# Mapping a nanobody interface on proteasome assembly chaperone 4

The nanobody covered a largely hydrophobic surface of proteasome assembly chaperone 4, formed mainly by β-strands and bordered by loops and a stretch near the N-terminus. How each sequence change affected the complex was judged from predicted structures, so all contacts and outcomes below are computed rather than measured.

Target sequence: MEEKQRRERIQGGSPRHAPEGAATPGISLHDFSGRAGEQLAHFHVMRLRDSLFLWVGAEPALRSLAVAMCSPHDSIPVSTSLLGDASDTTSNSLAQRLAKKTKKQVFVSYNLPNTDSSFMLHIENRIKEEMKAFPEKF

Starting nanobody: QVQLVESGGGLVQAGGSLRLSCVVSGSISDTVFMGWYRQAPGKQRELVAAIILGVLLIYVDSVKGRFTISKDNAKKTVYLQMNSLKPEDTADYFCNLLYGSNVLQQVWGQGTQVTVSS

Backbone model:
Amino acid sequence: MEEKQRRERIQGGSPRHAPEGAATPGISLHDFSGRAGEQLAHFHVMRLRDSLFLWVGAEPALRSLAVAMCSPHDSIPVSTSLLGDASDTTSNSLAQRLAKKTKKQVFVSYNLPNTDSSFMLHIENRIKEEMKAFPEKF
Amino acid sequence: QVQLVESGGGLVQAGGSLRLSCVVSGSISDTVFMGWYRQAPGKQRELVAAIILGVLLIYVDSVKGRFTISKDNAKKTVYLQMNSLKPEDTADYFCNLLYGSNVLQQVWGQGTQVTVSS
């Protein structure tokens, strides 16, 4: 029988985070939720040193994955798509914005069906609110 | 200059197992993504499994419970253990690395063919 919610992996659905405790040094896990319009969104954050992984979704899914990195010499972070339809740039754009804000390497998996720009602003604002409330988690 | 060499592909009957290896040559100090992709004839290359930041394992639904990605840092090798193989797993399998501290570099291997007969 598979241990789903205490494992350091994602198996074709929502991310599974590492077991919490002193035996996992340097990893910080943070889960939160928020509403964007009528949509309840779930957020899973993993921080490891100067890197972040963010999963956003409503149900277990892995639709896309991108990474972005902001160097001290570049004003615009460079992003790379790792999974998903090439025409869907939502994970890339969110990763770039978060990398610019945090100065960290950021992986993003965006799994909500709505990719409208005004909706995405609500999603980004909810993340920024959580960053202000729990800065040590980002 | 980083290069990736895959091996371990071949012909196998459905239900069988194979272990793919991806040997990394060159210097790697800041690896952030290690992935296995596959491409079947007439289809787009798709992610199969990956290690993110050296710790987070991800798998696509079609291989969940059957494939296991792992690494051996001493041998600079990334593995894909493939069990309970199905004919739809037939594809070219490619290793991919993403590394770098200032600018991310992406490197692909040449691929190794896996053919699963019914």

Residues are numbered sequentially along each chain, without an antibody numbering scheme. Each round mutated the current lead, initially the starting nanobody, and was compared with it. Mutations were carried forward only where stated.

## CDR2 and the target's N-terminal stretch

In round 1, Leu56→Thr in CDR2 was predicted to destabilize the complex. Leucine had rested against the target's Glu8, Ile10, Met46 and Phe53, whereas threonine packed only against Pro15. The binder's Leu57 also lost its backbone hydrogen bonds to target Glu8 and Ile10, and its Leu53 left target Phe107. A short, polar side chain probably could not cover the hydrophobic patch at Met46 and Phe53.

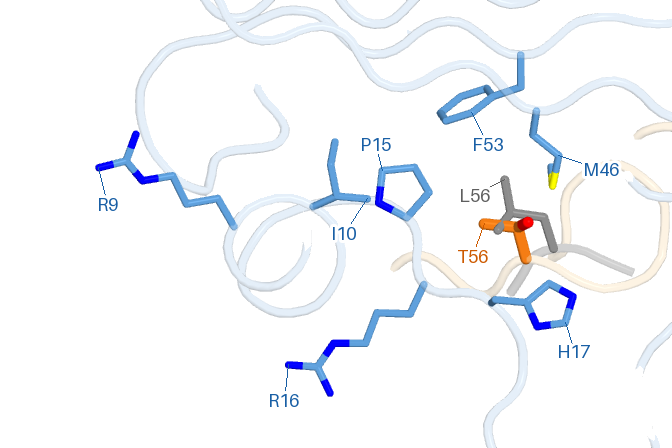
Leu56→Thr near target Ile10, Pro15, Met46 and Phe53, with the old side chain in gray, the new one in orange and target residues in blue. Only one of the repeated predictions is pictured each time, with dashes for its possible hydrogen bonds; the text goes by what most predictions agree on, which may be fewer bonds.

Round 2 introduced Tyr59→Phe, also in CDR2, and the modelled interface was essentially unchanged. Tyrosine had packed against target Arg9 and made backbone hydrogen bonds with Ile10 and Gly12, while phenylalanine only grazed Leu62. Those contacts therefore appeared dispensable.

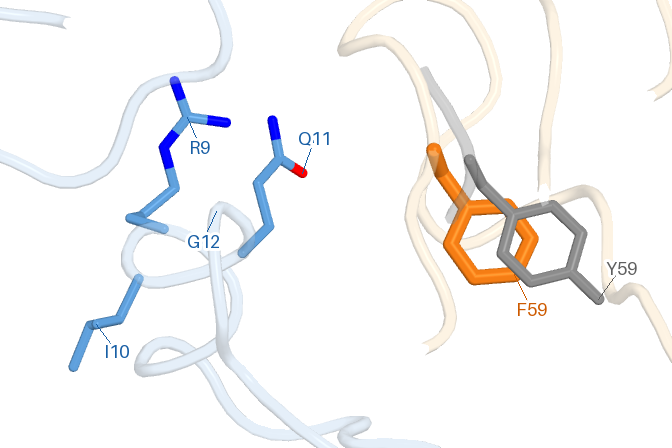
Tyr59→Phe beside target Arg9, Ile10, Gln11 and Gly12.

## The CDR loops on the hydrophobic strands

With Phe33→Gln in CDR1, round 3 produced a design much less likely to bind, by the model. The phenylalanine ring had lain against target Leu82 and Phe107, and the glutamine variant could not be placed reliably on the target. A polar amide is a poor partner for these nonpolar residues, which may explain the size of the loss.

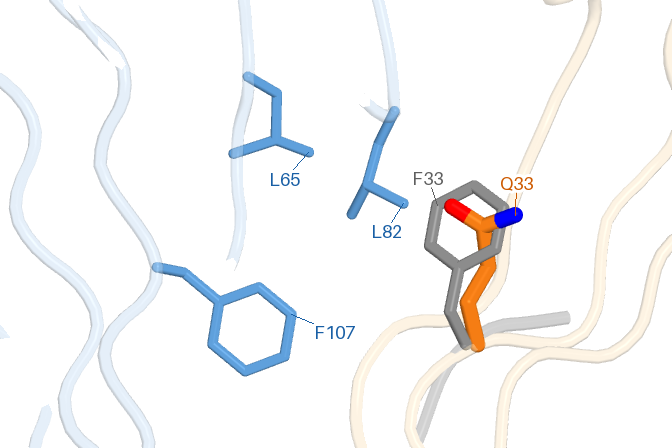
Phe33→Gln with target Leu65, Leu82 and Phe107.

The modelled interface deteriorated with Leu56→Val in round 4. Valine retained target Met46 but no longer reached Glu8, Ile10 or Phe53. Since valine is nonpolar and about the size of threonine, the two results together suggested that position 56 needed leucine's reach as well as its hydrophobicity.

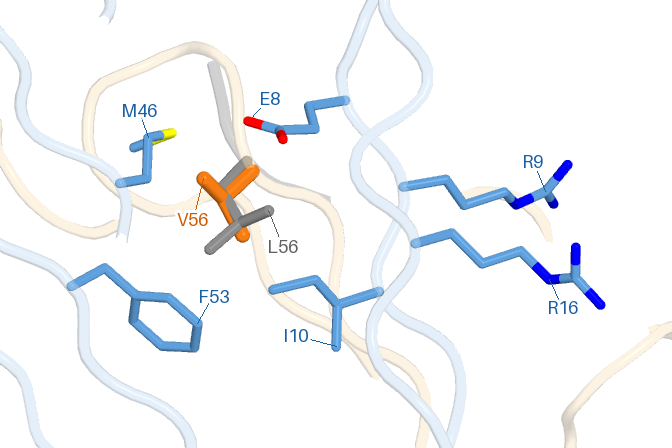
Leu56→Val with target Glu8, Ile10, Met46 and Phe53.

In round 5, Leu98→Thr in CDR3 was predicted to destabilize the complex. Firm packing against target Leu82 gave way to marginal contact with Thr80 and Leu82. Elsewhere, binder Phe33 separated from target Phe107, binder Leu56 left Ile10, and binder Leu57 lost its backbone bond to Glu8. The smaller, polar residue probably left Leu82 poorly covered.

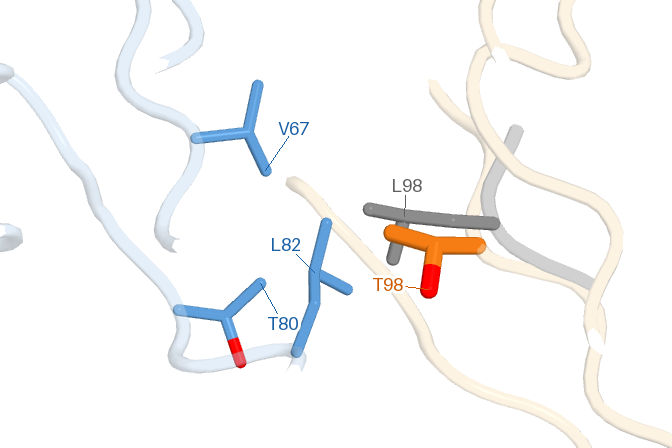
Leu98→Thr facing target Val67, Thr80 and Leu82.

Leu53→Pro, the CDR2 mutation of round 6, made binding less likely in the model. Leucine had contacted target Met46, Leu48, Ser51 and Phe107, but proline merely brushed Leu48. The nanobody shifted, bringing its Val55 onto target Leu48 and its Val103 onto Pro72, while its Leu56 left Ile10 and its Leu57 lost the backbone bonds to Glu8 and Ile10. Proline's short reach and restricted backbone could both have contributed.

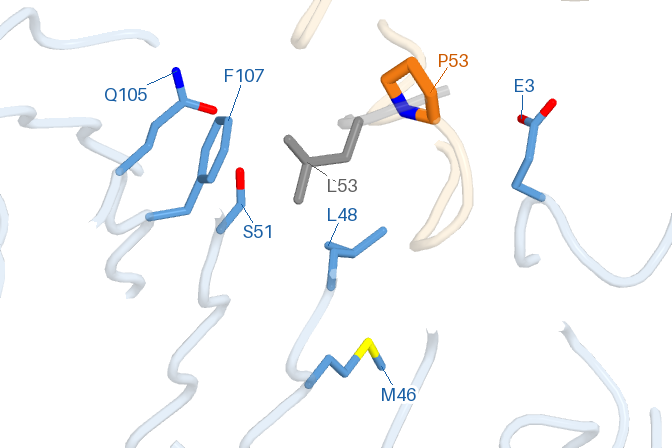
Leu53→Pro among target Met46, Leu48, Ser51 and Phe107.

Round 7 tested Phe33→Leu, and the modelled interface deteriorated, though less than with glutamine. Leucine kept target Leu82 but lost Phe107. Binder Ile52 also parted from target Leu65, and binder Val55 from Met46. An aliphatic side chain apparently replaced only part of what the aromatic ring supplied.

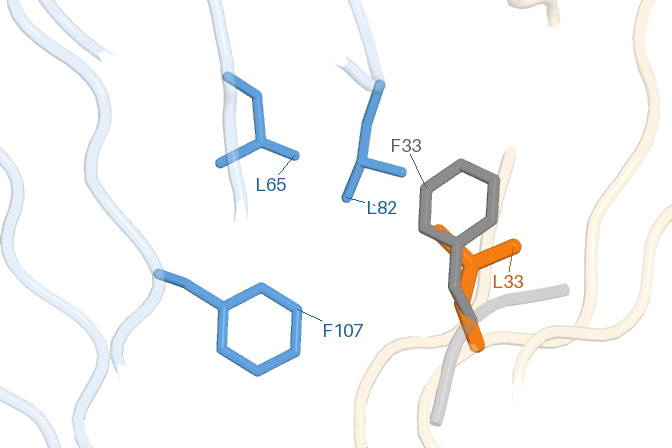
Phe33→Leu with target Leu65, Leu82 and Phe107.

## The CDR3 tip and position 59

Round 8 combined Ser101→Lys and Asn102→Asp in CDR3, and the pair was predicted to stabilize the complex. Before the change, Ser101 had lightly touched target Met69, and Asn102 had grazed Met69 and Ser71. Contact remained faint afterwards, with Lys101 near Met69 and Gln105, and Asp102 near Met69, Cys70 and Pro72. Binder Leu57 lost its backbone bond to target Glu8. These contacts did not explain the gain, and neither mutation could be credited alone. Both entered the current lead.

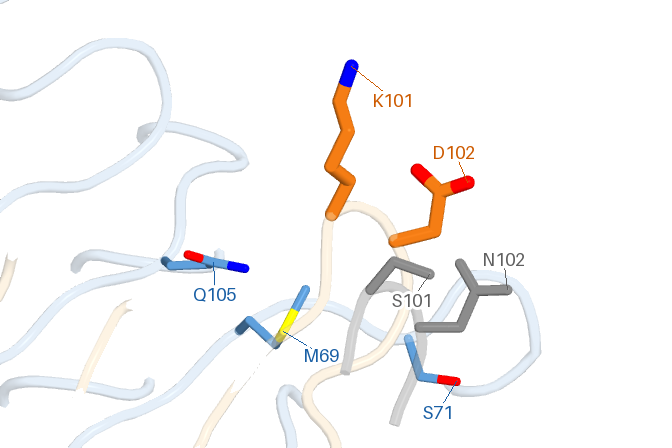
Ser101→Lys and Asn102→Asp near target Met69, Ser71 and Gln105.

The modelled interface improved with Tyr59→Ser in round 9. In the current lead, tyrosine had only skimmed target Ile10 and Leu62, and serine made just a slight contact with Leu62. The nanobody shifted on the target, so removing a bulky ring may have let it settle better, although no new contact at this position accounted for the result. Ser59 was carried forward.

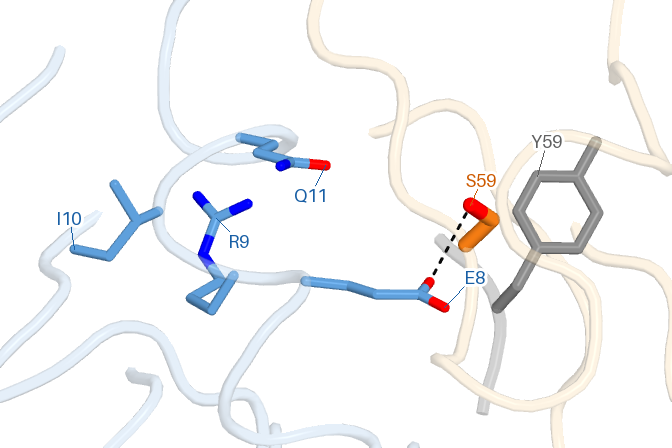
Tyr59→Ser beside target Glu8, Arg9, Ile10 and Gln11.

## CDR1 and CDR2 side chains across the interface

In round 10, Phe33→Asn together with Ser59→Gly was predicted to destabilize the complex severely. No dependable binding geometry emerged to replace Phe33's packing on target Leu82 and Phe107 or Ser59's light touch on Leu62. The resemblance to the glutamine variant pointed toward position 33, but a contribution from glycine could not be excluded.

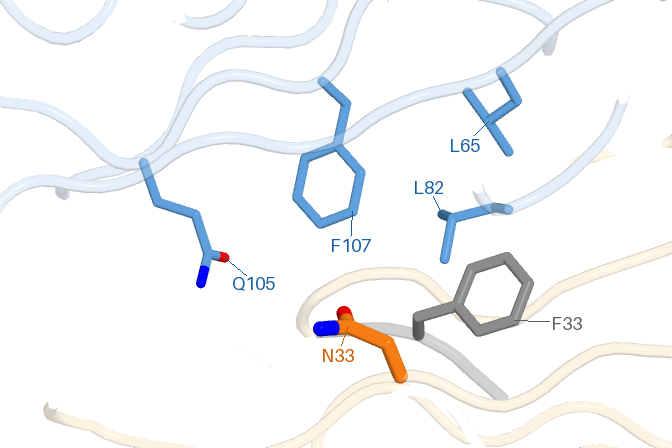
Phe33→Asn with target Leu65, Leu82, Gln105 and Phe107.

Val32→Ser in CDR1 made the round 11 design more likely to bind, by the model. Valine had packed against target Phe107. Serine preserved that contact and added a hydrogen bond to Gln105, accompanied by a shift in the nanobody's position. A small hydroxyl-bearing residue plausibly suited this boundary between an aromatic ring and a polar amide. Ser32 joined the current lead.

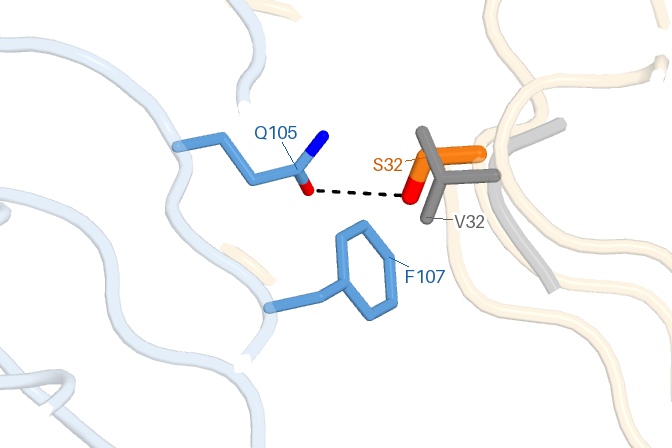
Val32→Ser next to target Gln105 and Phe107.

Round 12 placed Ile58→Asp in CDR2, and the modelled interface deteriorated. Isoleucine had packed on target Leu62, whereas aspartate formed a salt bridge with Arg9 and a backbone hydrogen bond with Ile10. As the nanobody moved, its Leu53 exchanged target Phe107 for Leu52, its Val55 exchanged Ile27 for Glu8 and Arg9, and its Leu56 lost Phe53. The new polar bonds seemed not to repay the hydrophobic packing given up.

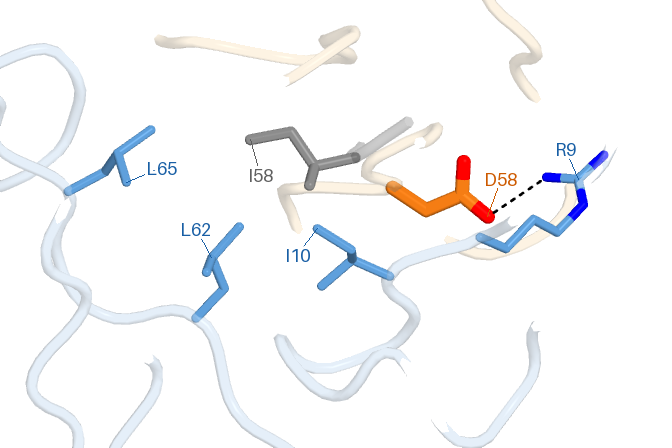
Ile58→Asp with target Arg9, Ile10, Leu62 and Leu65.

The pairing of Ser32→Tyr and Ser59→Arg in round 13 left the nanobody far less likely to bind, by the model. Tyr32 lay against target Gln105 and Phe107 but lacked serine's hydrogen bond. At position 59, slight contacts with target Gly12 and Leu62 became equally slight ones with Gln11 and Leu62. Both mutations added bulk where serine had been favored, but their effects could not be separated.

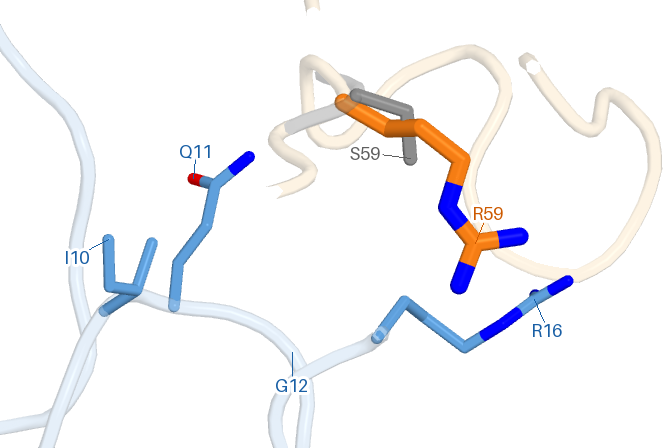
Ser59→Arg near target Ile10, Gln11, Gly12 and Arg16.

In round 14, Phe33→Ile was predicted to destabilize the complex greatly. Like phenylalanine, isoleucine contacted target Leu82 and Phe107, yet binder Ser32 lost its packing on Phe107 and binder Ile52 lost Leu65. The β-branched side chain may have supported its neighbors less well than a flat ring, although the contacts only partly explained so large an effect.

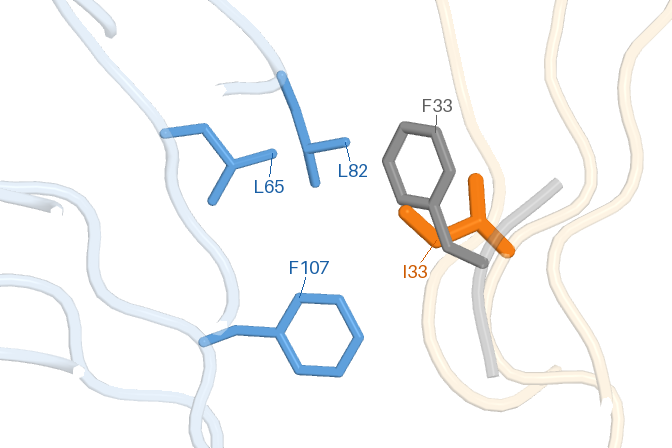
Phe33→Ile with target Leu65, Leu82 and Phe107.

Round 15 joined Leu56→Phe in CDR2 with Leu104→Ile in CDR3, and the modelled interface deteriorated. Phe56 kept leucine's partners, target Met46 and Phe53. Ile104 retained target Val67, Met69 and Val78 and added Thr80. The nanobody shifted, and its Leu98 gained target Val67. The added contacts did not account for the decline, which could not be assigned to either mutation.

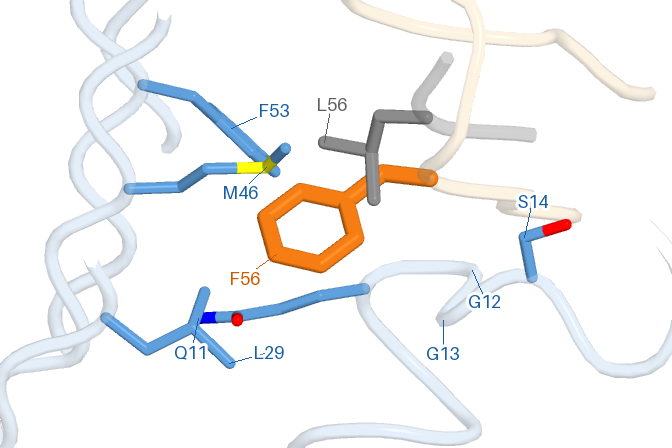
Leu56→Phe near target Leu29, Met46 and Phe53.

## The complex as a whole

The best design was the lead from round 11, carrying Val32→Ser, Tyr59→Ser, Ser101→Lys and Asn102→Asp. Its interface was modelled with confidence, and it was predicted to be much more likely to bind than the starting nanobody.

Final nanobody: QVQLVESGGGLVQAGGSLRLSCVVSGSISDTSFMGWYRQAPGKQRELVAAIILGVLLISVDSVKGRFTISKDNAKKTVYLQMNSLKPEDTADYFCNLLYGKDVLQQVWGQGTQVTVSS

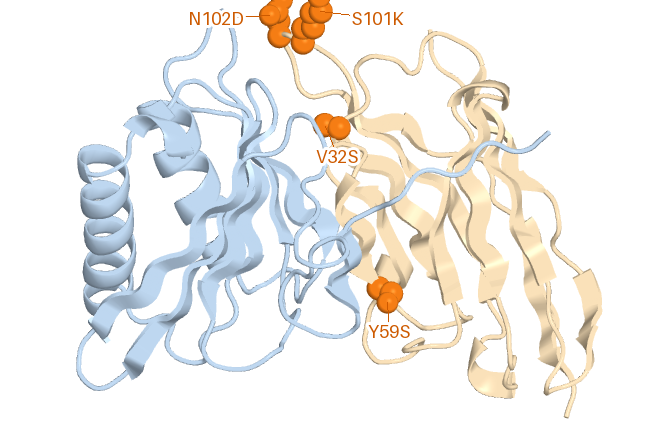
The final complex, with the target in pale blue, the binder in pale orange and side chains that differ from the start as orange spheres.

The predictions favored thorough hydrophobic coverage of the target's strands. Binder position 33 needed its aromatic ring against target Leu82 and Phe107, since every replacement tested fared worse. Leucine was preferred at binder position 53, against target Met46, Leu48 and Phe107, at 56, against Met46 and Phe53, and at 98, against Leu82. Isoleucine at 58 covered target Leu62, and Leu104 lay on Val67, Met69 and Val78. Binder Ile52, Val55, Leu47 and Lys64 added packing, and Tyr37 hydrogen-bonded to the backbone of target Leu82, but none of these was varied.

At the margins, the model favored serine at binder position 32 to bond with target Gln105, serine at 59, and the Lys101 and Asp102 pair in CDR3. It disfavored shortening the hydrophobic anchors or making them polar, placing proline at 53, enlarging 32 and 59 together, and trading nonpolar packing at 58 for a salt bridge.